Reading an antibody interface, mutation by mutation

The surface covered by this antibody was a patch of short helices and connecting loops, where acidic side chains lay among hydrophobic groups and exposed backbone. It belonged to a methylated-DNA-[protein]-cysteine S-methyltransferase DNA binding domain-containing protein from an Acidimicrobiaceae bacterium.

The target sequence was: MAVVLNSLESGDVVTYGEVAEEAGYPQCARAVGNFLKRNPGFPWWRVVNSRGRLTPRHEAKQELLLRGEGVTVDHGHVVGMRPR

The starting antibody Fv was: VH: QVQLVQSGAEVKKPGASVKVSCKASGYTSPFYTIHWVRQAPGQGLEWMGTIRRPRGETNYAQKFQGRVSMTRDTSTSTVYMELSSLRYEDTAVYYCARFLHYDGGDDDPGSNEGFGYWGQGTLVTVSS VL: QSVLTQPASVSGSPGQSITISCTGTSSDVGNYNYVSWYQQHPGKAPKLMIYEVSKRPSGVSSRFSGSKSGNTASLTISGLQAEDEADYYCFSRAAEGVYVFGGGTKLTVL

Modelled complex:
């Protein structure tokens, strides 16, 4: 998980499922969320759910960070997310 | 440790197209967001556009809209930049580059927006 | 798209300090704290010297520093050395997902 998260740059947005899949653990999206909760120093704001929904209880901060990276956020969701 | 390796020099005629590749060496699975930057002889750097991981979404500089296409091959971790309807002023070195990764610092907007990783460059010469 | 304005050339003697300016607008340099600076020697790819206005990547000499005031970012090189003779470019976000370089500055060490 760390290698995949460390590959993200400003303006990138990925889903929990995409991180899990790239890390070799498909269908383990919840493990990515748990990893981010337990491990500071990763770009947690660049990770959203499959519909683009922001992290509960952190929406305002995450939206600020994403908008500062040029990502469009509308009503708590990243715009333009497509299912993989 | 990531190195970006580009395809070799090309000579093209006006009106043709060129396709330059960029591959992250030493790593076979994840692909990176890649920016393309060109430099005409004796001139400055010019940002052309970006292709983003993981879905291949693109943003192009207005100057290149309609002439540039950036694509990727997920099986080889390779990104391509294609420039069509070539003109003499398109003679340039074309670089691929990527931003620095987040290093665990402050959670600031636009963290690490700086090209820390560059390909070796690909000279494209447009000549009749 | 606008090009960030840099002086075409600057010069200094070994040991001196010099400053290279990068002037944009309230929509780019003035709006974002994401200015970066690149050093380029002839025939080589650019090298990142400064990012996020004033941060140095690992391996870049502390002789290089950056700052910003209003719509103008500055690169300062102290203790000027012959190897610092190169072209220097600033870079900034210009809009969402859109970026721009400065026109470049040739630094000559006399």
């Amino acid at each position: 998980m760390a290698v995949v998260l460390n590959s993200l740059e400003s303006g990138d947005v990925v889903t929990y499922g995409e991180v899990a899949e790239e890390a070799g653990y498909p269908q383990c999206a919840r493990a990515v969320g748990n990893f981010l909760k337990r491990n500071p120093g990763f770009p947690w704001w660049r990770v959203v759910n499959s519909r683009g929904r922001l992290t509960p209880r952190h929406e305002a901060k995450q939206e600020l960070l994403l908008r500062g990276e040029g990502v469009t956020v509308d009503h708590g969701h990243v715009v333009g997310m497509r299912p993989r | 440790q990531v190195q970006l390796v580009q395809s070799g020099a090309e000579v093209k005629k006006p009106g043709a197209s060129v396709k330059v590749s960029c591959k992250a060496s030493g790593y076979t699975s994840p692909f990176y967001t890649i920016h393309w930057v060109r430099q005409a002889p004796g001139q400055g750097l010019e940002w052309m556009g970006t292709i983003r991981r993981p879905r291949g979404e693109t943003n192009y500089a207005q100057k290149f809209q309609g002439r540039v296409s950036m694509t990727r091959d997920t099986s080889t971790s390779t990104v391509y930049m294609e420039l069509s309807s070539l003109r003499y002023e398109d003679t340039a070195v074309y670089y691929c580059a990527r931003f620095l990764h987040y290093d665990g610092g402050d959670d600031d907007p636009g963290s690490n927006e700086g090209f820390g990783y560059w390909g070796q460059g690909t000279l494209v010469t447009v000549s009749s | 798209q606008s090009v960030l304005t840099q002086p075409a050339s600057v010069s200094g003697s070994p040991g001196q300090s010099i400053t290279i300016s990068c002037t944009g607008t309230s929509s780019d340099v003035g709006n974002y704290n994401y200015v970066s600076w690149y050093q380029q020697h002839p025939g080589k790819a650019p090298k990142l010297m400064i990012y996020e206005v004033s941060k140095r990547p690992s391996g870049v000499s502390s002789r290089f520093s950056g700052s910003k005031s209003g719509n103008t970012a500055s690169l300062t090189i102290s203790g000027l050395q012959a190897e610092d003779e190169a072209d220097y470019y600033c870079f900034s976000r210009a809009a969402e997902g859109v970026y721009v370089f400065g026109g470049g500055t040739k630094l000559t060490v006399l």

Residues were numbered sequentially along each chain, with heavy and light denoting the antibody. All structures and binding outcomes came from computation, and none was measured.

At the start, heavy CDR-H1 and CDR-H2 faced the target's Ser7 to Val14 stretch and nearby glutamates. CDR-H3 reached from target Glu9 to Trp45 and Leu65, while the light chain met target Gly68 to Gly70. Each variant was made from the best design so far and compared with it.

The first variant combined heavy F99M, L100F and P109K, and predicted binding was greatly reduced. In CDR-H3, heavy Phe99 had packed against target Glu9 and hydrogen-bonded to it through its backbone, Leu100 had grazed the same glutamate, and Pro109 had rested on target Leu65. The variant could not be placed confidently, and no single mutation could be blamed.

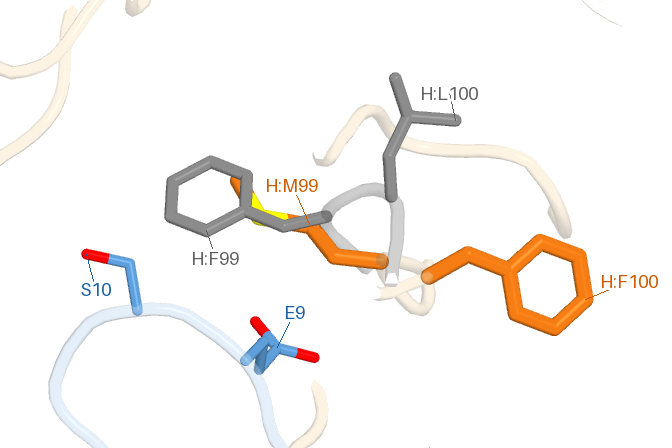
Heavy F99M and L100F near target Glu9 and Ser10, with old side chains gray, new ones orange and target residues blue. The close-ups each come from a single predicted structure, whose polar contacts are dashed; the text follows the consensus of the predictions, so the two can differ.

Heavy D107I reduced predicted binding. The CDR-H3 aspartate had formed a salt bridge with target Lys61, and the isoleucine variant had no reliable pose. The cause may have been the bulky, branched newcomer as much as the missing charge.

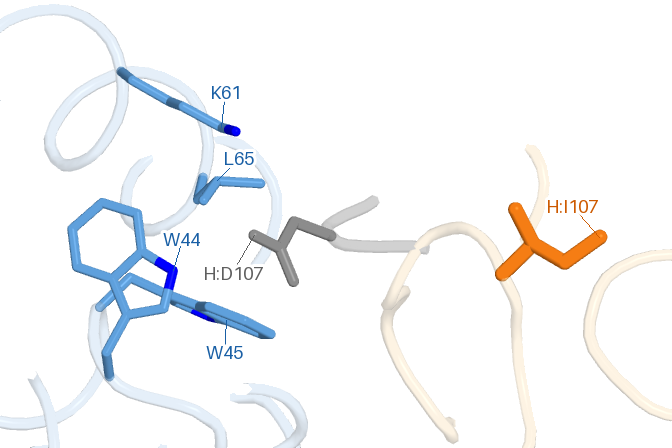
Heavy D107I laid onto the earlier pose, near target Trp44, Trp45, Lys61 and Leu65.

With heavy F31Q, heavy H101M and light G97N, predicted binding improved. Heavy Phe31 and light Gly97 had lacked steady contacts, whereas their replacements brushed target Glu22 and Gly70, respectively. Heavy His101 had only skimmed target Asn6 and Leu8, but Met101 packed against Ser7, and neighbouring heavy Tyr102 gained a backbone hydrogen bond to target Asn6. Flexible methionine may have fitted this helix better, although some contacts elsewhere were lost and credit could not be divided. All three mutations were carried forward.

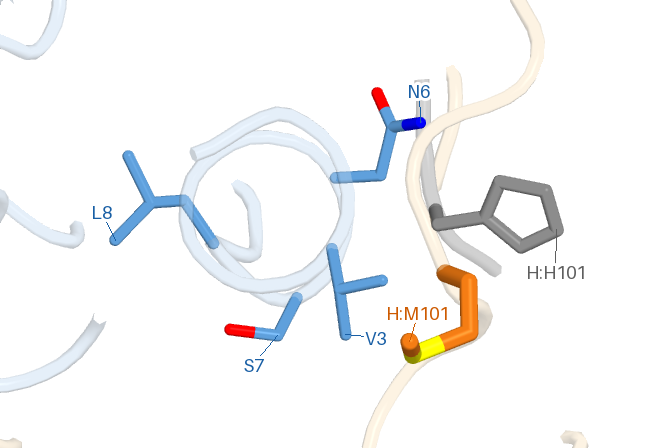
Heavy H101M beside target Val3, Asn6, Ser7 and Leu8.

Heavy D107A with light Y99F improved predicted binding. Heavy Asp107 had by then been contacting target Trp44, Lys61 and Leu65, and light Tyr99 had grazed target Ser10. Neither replacement made a steady contact. Elsewhere, heavy Pro30 and Gln31 engaged target Ser7, while Met101 let go of it. The contacts did not clearly explain the gain, but the Lys61 salt bridge was evidently dispensable in this combination. This became the best design so far.

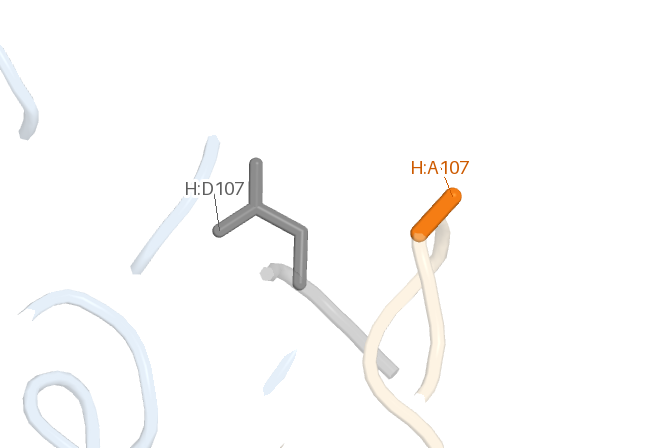
Heavy D107A, with the old binder laid onto the new pose and no target residue close enough to draw.

Predicted binding fell sharply with heavy T33R, heavy S111N and light Y34I. Heavy Thr33 had packed on target Glu9 and hydrogen-bonded to Asp12, heavy Ser111 had bonded to target Arg46 and Glu69, and light Tyr34 to the backbone of target Gly68. No trustworthy pose emerged. Arginine might have been too long for the threonine's place despite its suitable charge, but it was not tested alone.

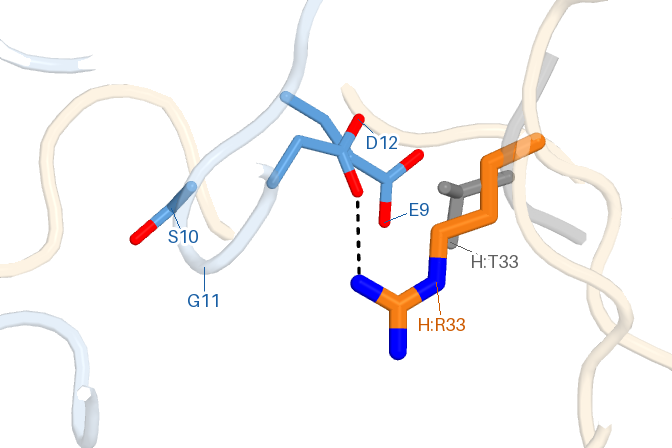
Heavy T33R beside target Glu9, Ser10, Gly11 and Asp12.

Heavy T33G by itself greatly reduced predicted binding. Glycine made only faint contact with target Glu9 and had no hydroxyl to offer Asp12. This CDR-H1 position seemed to need what threonine supplied, a compact side chain able both to pack and to donate a hydrogen bond.

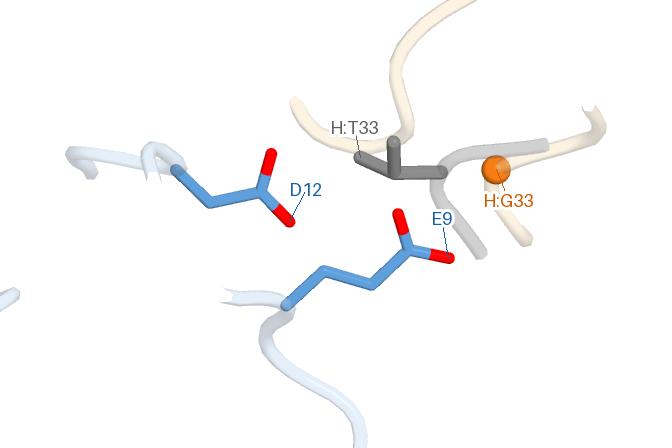
Heavy T33G with target Glu9 and Asp12.

For heavy R52N, predicted binding was much reduced. This CDR-H2 arginine had formed salt bridges with target Glu9 and Asp12, hydrogen-bonded to the Ser10 backbone and lain against Gly11. The variant's placement was uncertain. Short, neutral asparagine probably could not replace a long, positive side chain spanning both carboxylates.

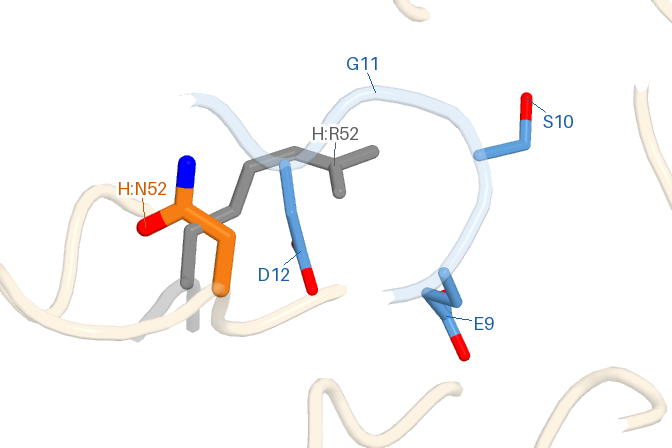
Heavy R52N at the target loop of Glu9, Ser10, Gly11 and Asp12.

Pairing heavy Y32H with heavy F99I reduced predicted binding by a wide margin. Histidine still packed on target Ser7, as tyrosine had, and isoleucine still packed on target Glu9. However, the backbone hydrogen bond from heavy position 99 to Glu9 disappeared, as did the one from heavy Gln31 to Ser7. The original aromatic rings may have helped position the backbone, though their roles were not separated.

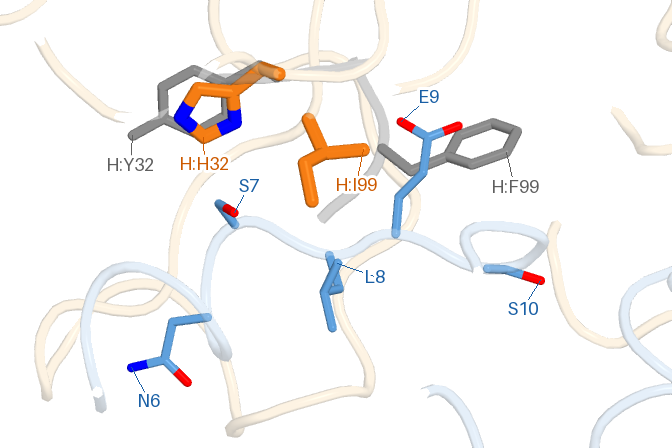
Heavy F99I and Y32H along target Asn6 to Ser10.

Heavy R55W left predicted binding reduced. The CDR-H2 arginine had made a salt bridge with target Glu18, bonded to the Val13 backbone and packed on Met81. Tryptophan hydrogen-bonded to Glu18 and packed against it and target Arg84, but kept neither of the other partners. A neutral ring was apparently an incomplete substitute for the charge and reach of arginine.

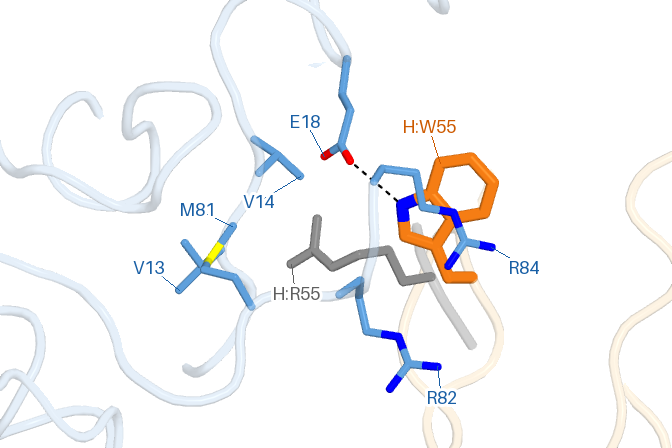
Heavy R55W among target Val13, Val14, Glu18, Met81, Arg82 and Arg84.

After heavy E113H, predicted binding was essentially unchanged. The CDR-H3 glutamate had packed on target Ser10 and hydrogen-bonded to it, while histidine merely brushed it. That bond therefore seemed to contribute little, and the best design so far kept its glutamate.

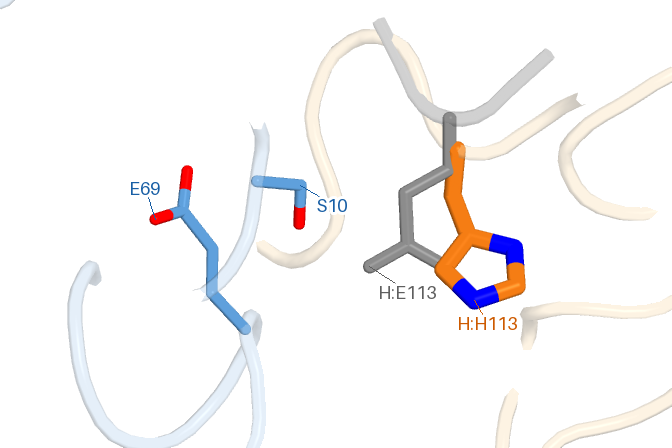
Heavy E113H near target Ser10 and Glu69.

Heavy F99L with L100V brought a large reduction in predicted binding. Valine at heavy position 100 packed on target Glu9 more than its predecessor had, but leucine at 99 lost the backbone hydrogen bond and nearly all contact with that residue. Every variant replacing heavy Phe99 had fared badly, suggesting that its flat ring mattered, although each had carried other mutations too.

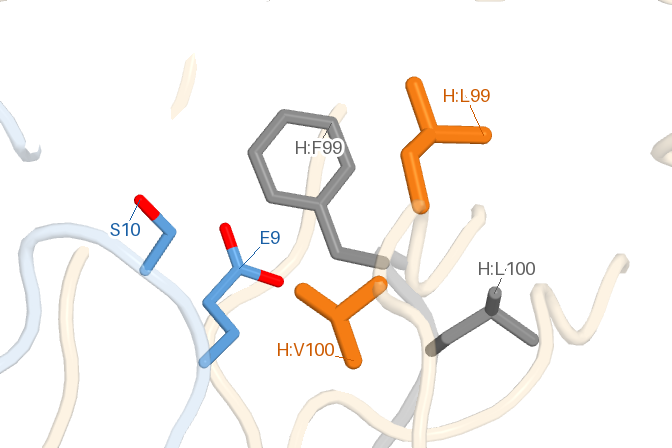
Heavy F99L and L100V next to target Glu9 and Ser10.

When heavy R52Y was joined by heavy E113L, predicted binding was severely reduced. The mutations removed the arginine that bridged target Glu9 and Asp12 and the glutamate that bonded to Ser10, and the model found no dependable pose. Since histidine had been tolerated at 113 and asparagine had not at 52, losing the arginine was the likelier cause.

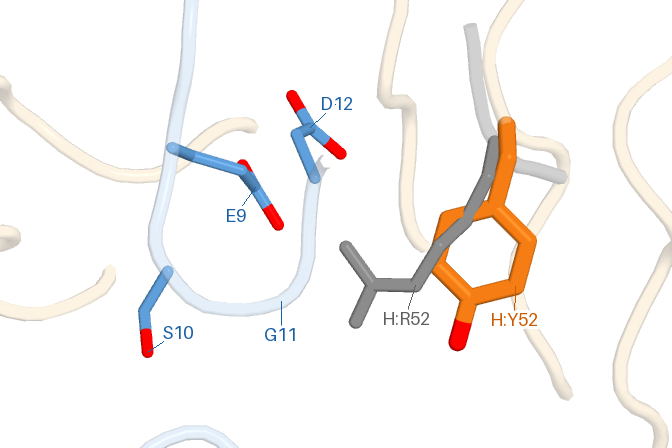
Heavy R52Y laid onto the earlier pose, beside target Glu9 to Asp12.

Heavy H35K, R55N and P109V together reduced predicted binding steeply. Heavy His35 had hydrogen-bonded to target Glu9, Arg55 had paired with target Glu18, and Pro109 had packed on target Trp45. With no convincing pose, the effects could not be untangled, though the result was consistent with the earlier cost of replacing heavy Arg55.

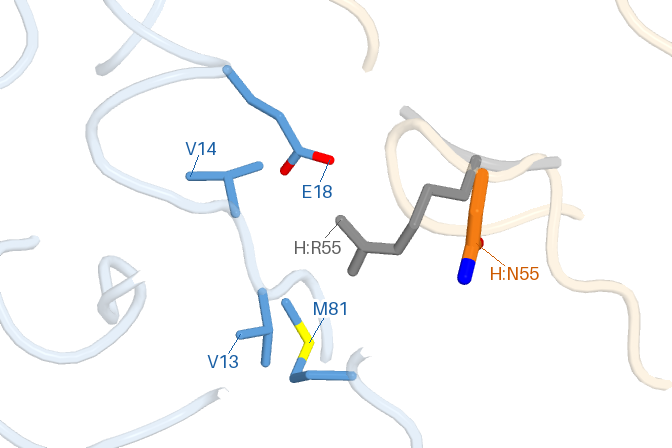
Heavy R55N laid onto the earlier pose, near target Val13, Val14, Glu18 and Met81.

Predicted binding was reduced with heavy Y32L and light R93K. In CDR-L3, lysine preserved the arginine's packing and hydrogen bond to the backbone of target Glu69. Leucine, however, scarcely reached target Ser7, where tyrosine had packed, and heavy Pro30 and Gln31 also lost hold of that serine. This pointed toward the heavy mutation without proving it responsible.

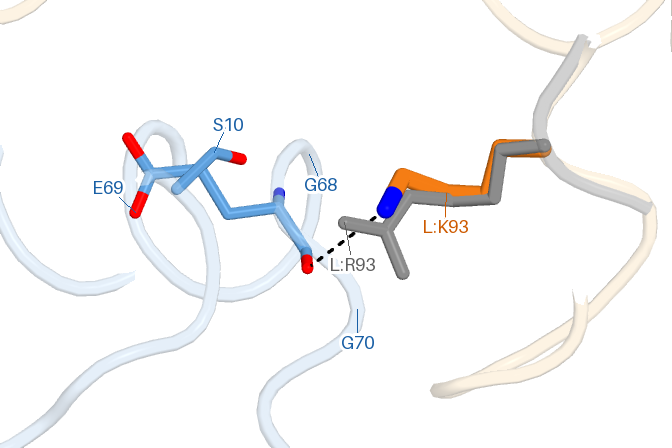
Light R93K near target Ser10, Gly68, Glu69 and Gly70.

Light Y34G improved predicted binding. The CDR-L1 tyrosine had packed against target Gly68 and hydrogen-bonded to its backbone, whereas glycine made no steady contact. Heavy Arg98 and Ser111 also lost hydrogen bonds, to target Ser7 and Glu69 respectively, so the contacts did not explain the gain. Removing the ring may have relieved crowding or let the loop relax. The mutation was kept.

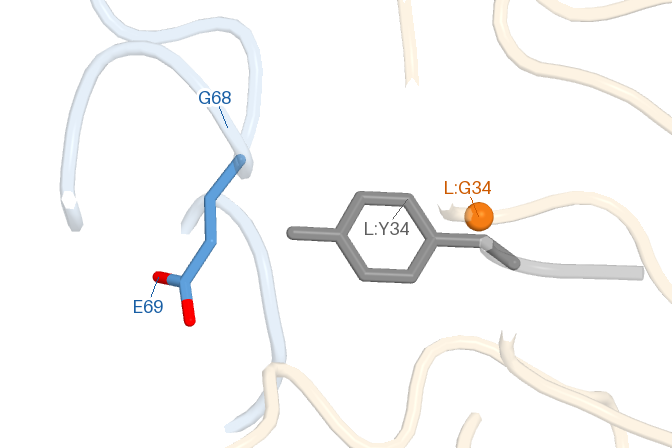
Light Y34G opposite target Gly68 and Glu69.

That variant was the overall best, with a confidently modelled interface and predicted binding greatly improved over the start. It carried heavy F31Q, H101M and D107A, and light Y34G, G97N and Y99F.

Its sequence was: VH: QVQLVQSGAEVKKPGASVKVSCKASGYTSPQYTIHWVRQAPGQGLEWMGTIRRPRGETNYAQKFQGRVSMTRDTSTSTVYMELSSLRYEDTAVYYCARFLMYDGGDADPGSNEGFGYWGQGTLVTVSS VL: QSVLTQPASVSGSPGQSITISCTGTSSDVGNYNGVSWYQQHPGKAPKLMIYEVSKRPSGVSSRFSGSKSGNTASLTISGLQAEDEADYYCFSRAAENVFVFGGGTKLTVL

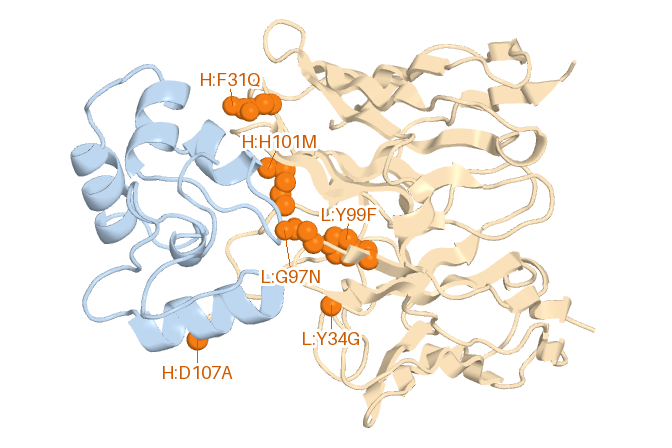
The final complex, with the target pale blue, the binder pale orange and side chains differing from the start as orange spheres.

Above all, the predictions favored a binder built around target Glu9 and Asp12, with a long, positive arginine at heavy 52 and a compact hydroxyl-bearing threonine at heavy 33. They also favored arginine at heavy 55, facing target Glu18. Aromatic side chains at heavy 99 and 32, against target Glu9 and Ser7, appeared preferable, on evidence from combined mutations. Heavy His35 on target Glu9, heavy Arg53 on target Glu22, and heavy Tyr102 and Pro109 around target Trp45 persisted in the interface but were never tested alone.

Elsewhere, the predictions favored small residues, glycine at light 34 and, alongside light Y99F, alanine at heavy 107, even at the cost of existing contacts. They argued against isoleucine at heavy 107, against stripping or greatly enlarging the side chain at heavy 33, and against neutral replacements for heavy Arg52 and Arg55 where they met the target's carboxylates.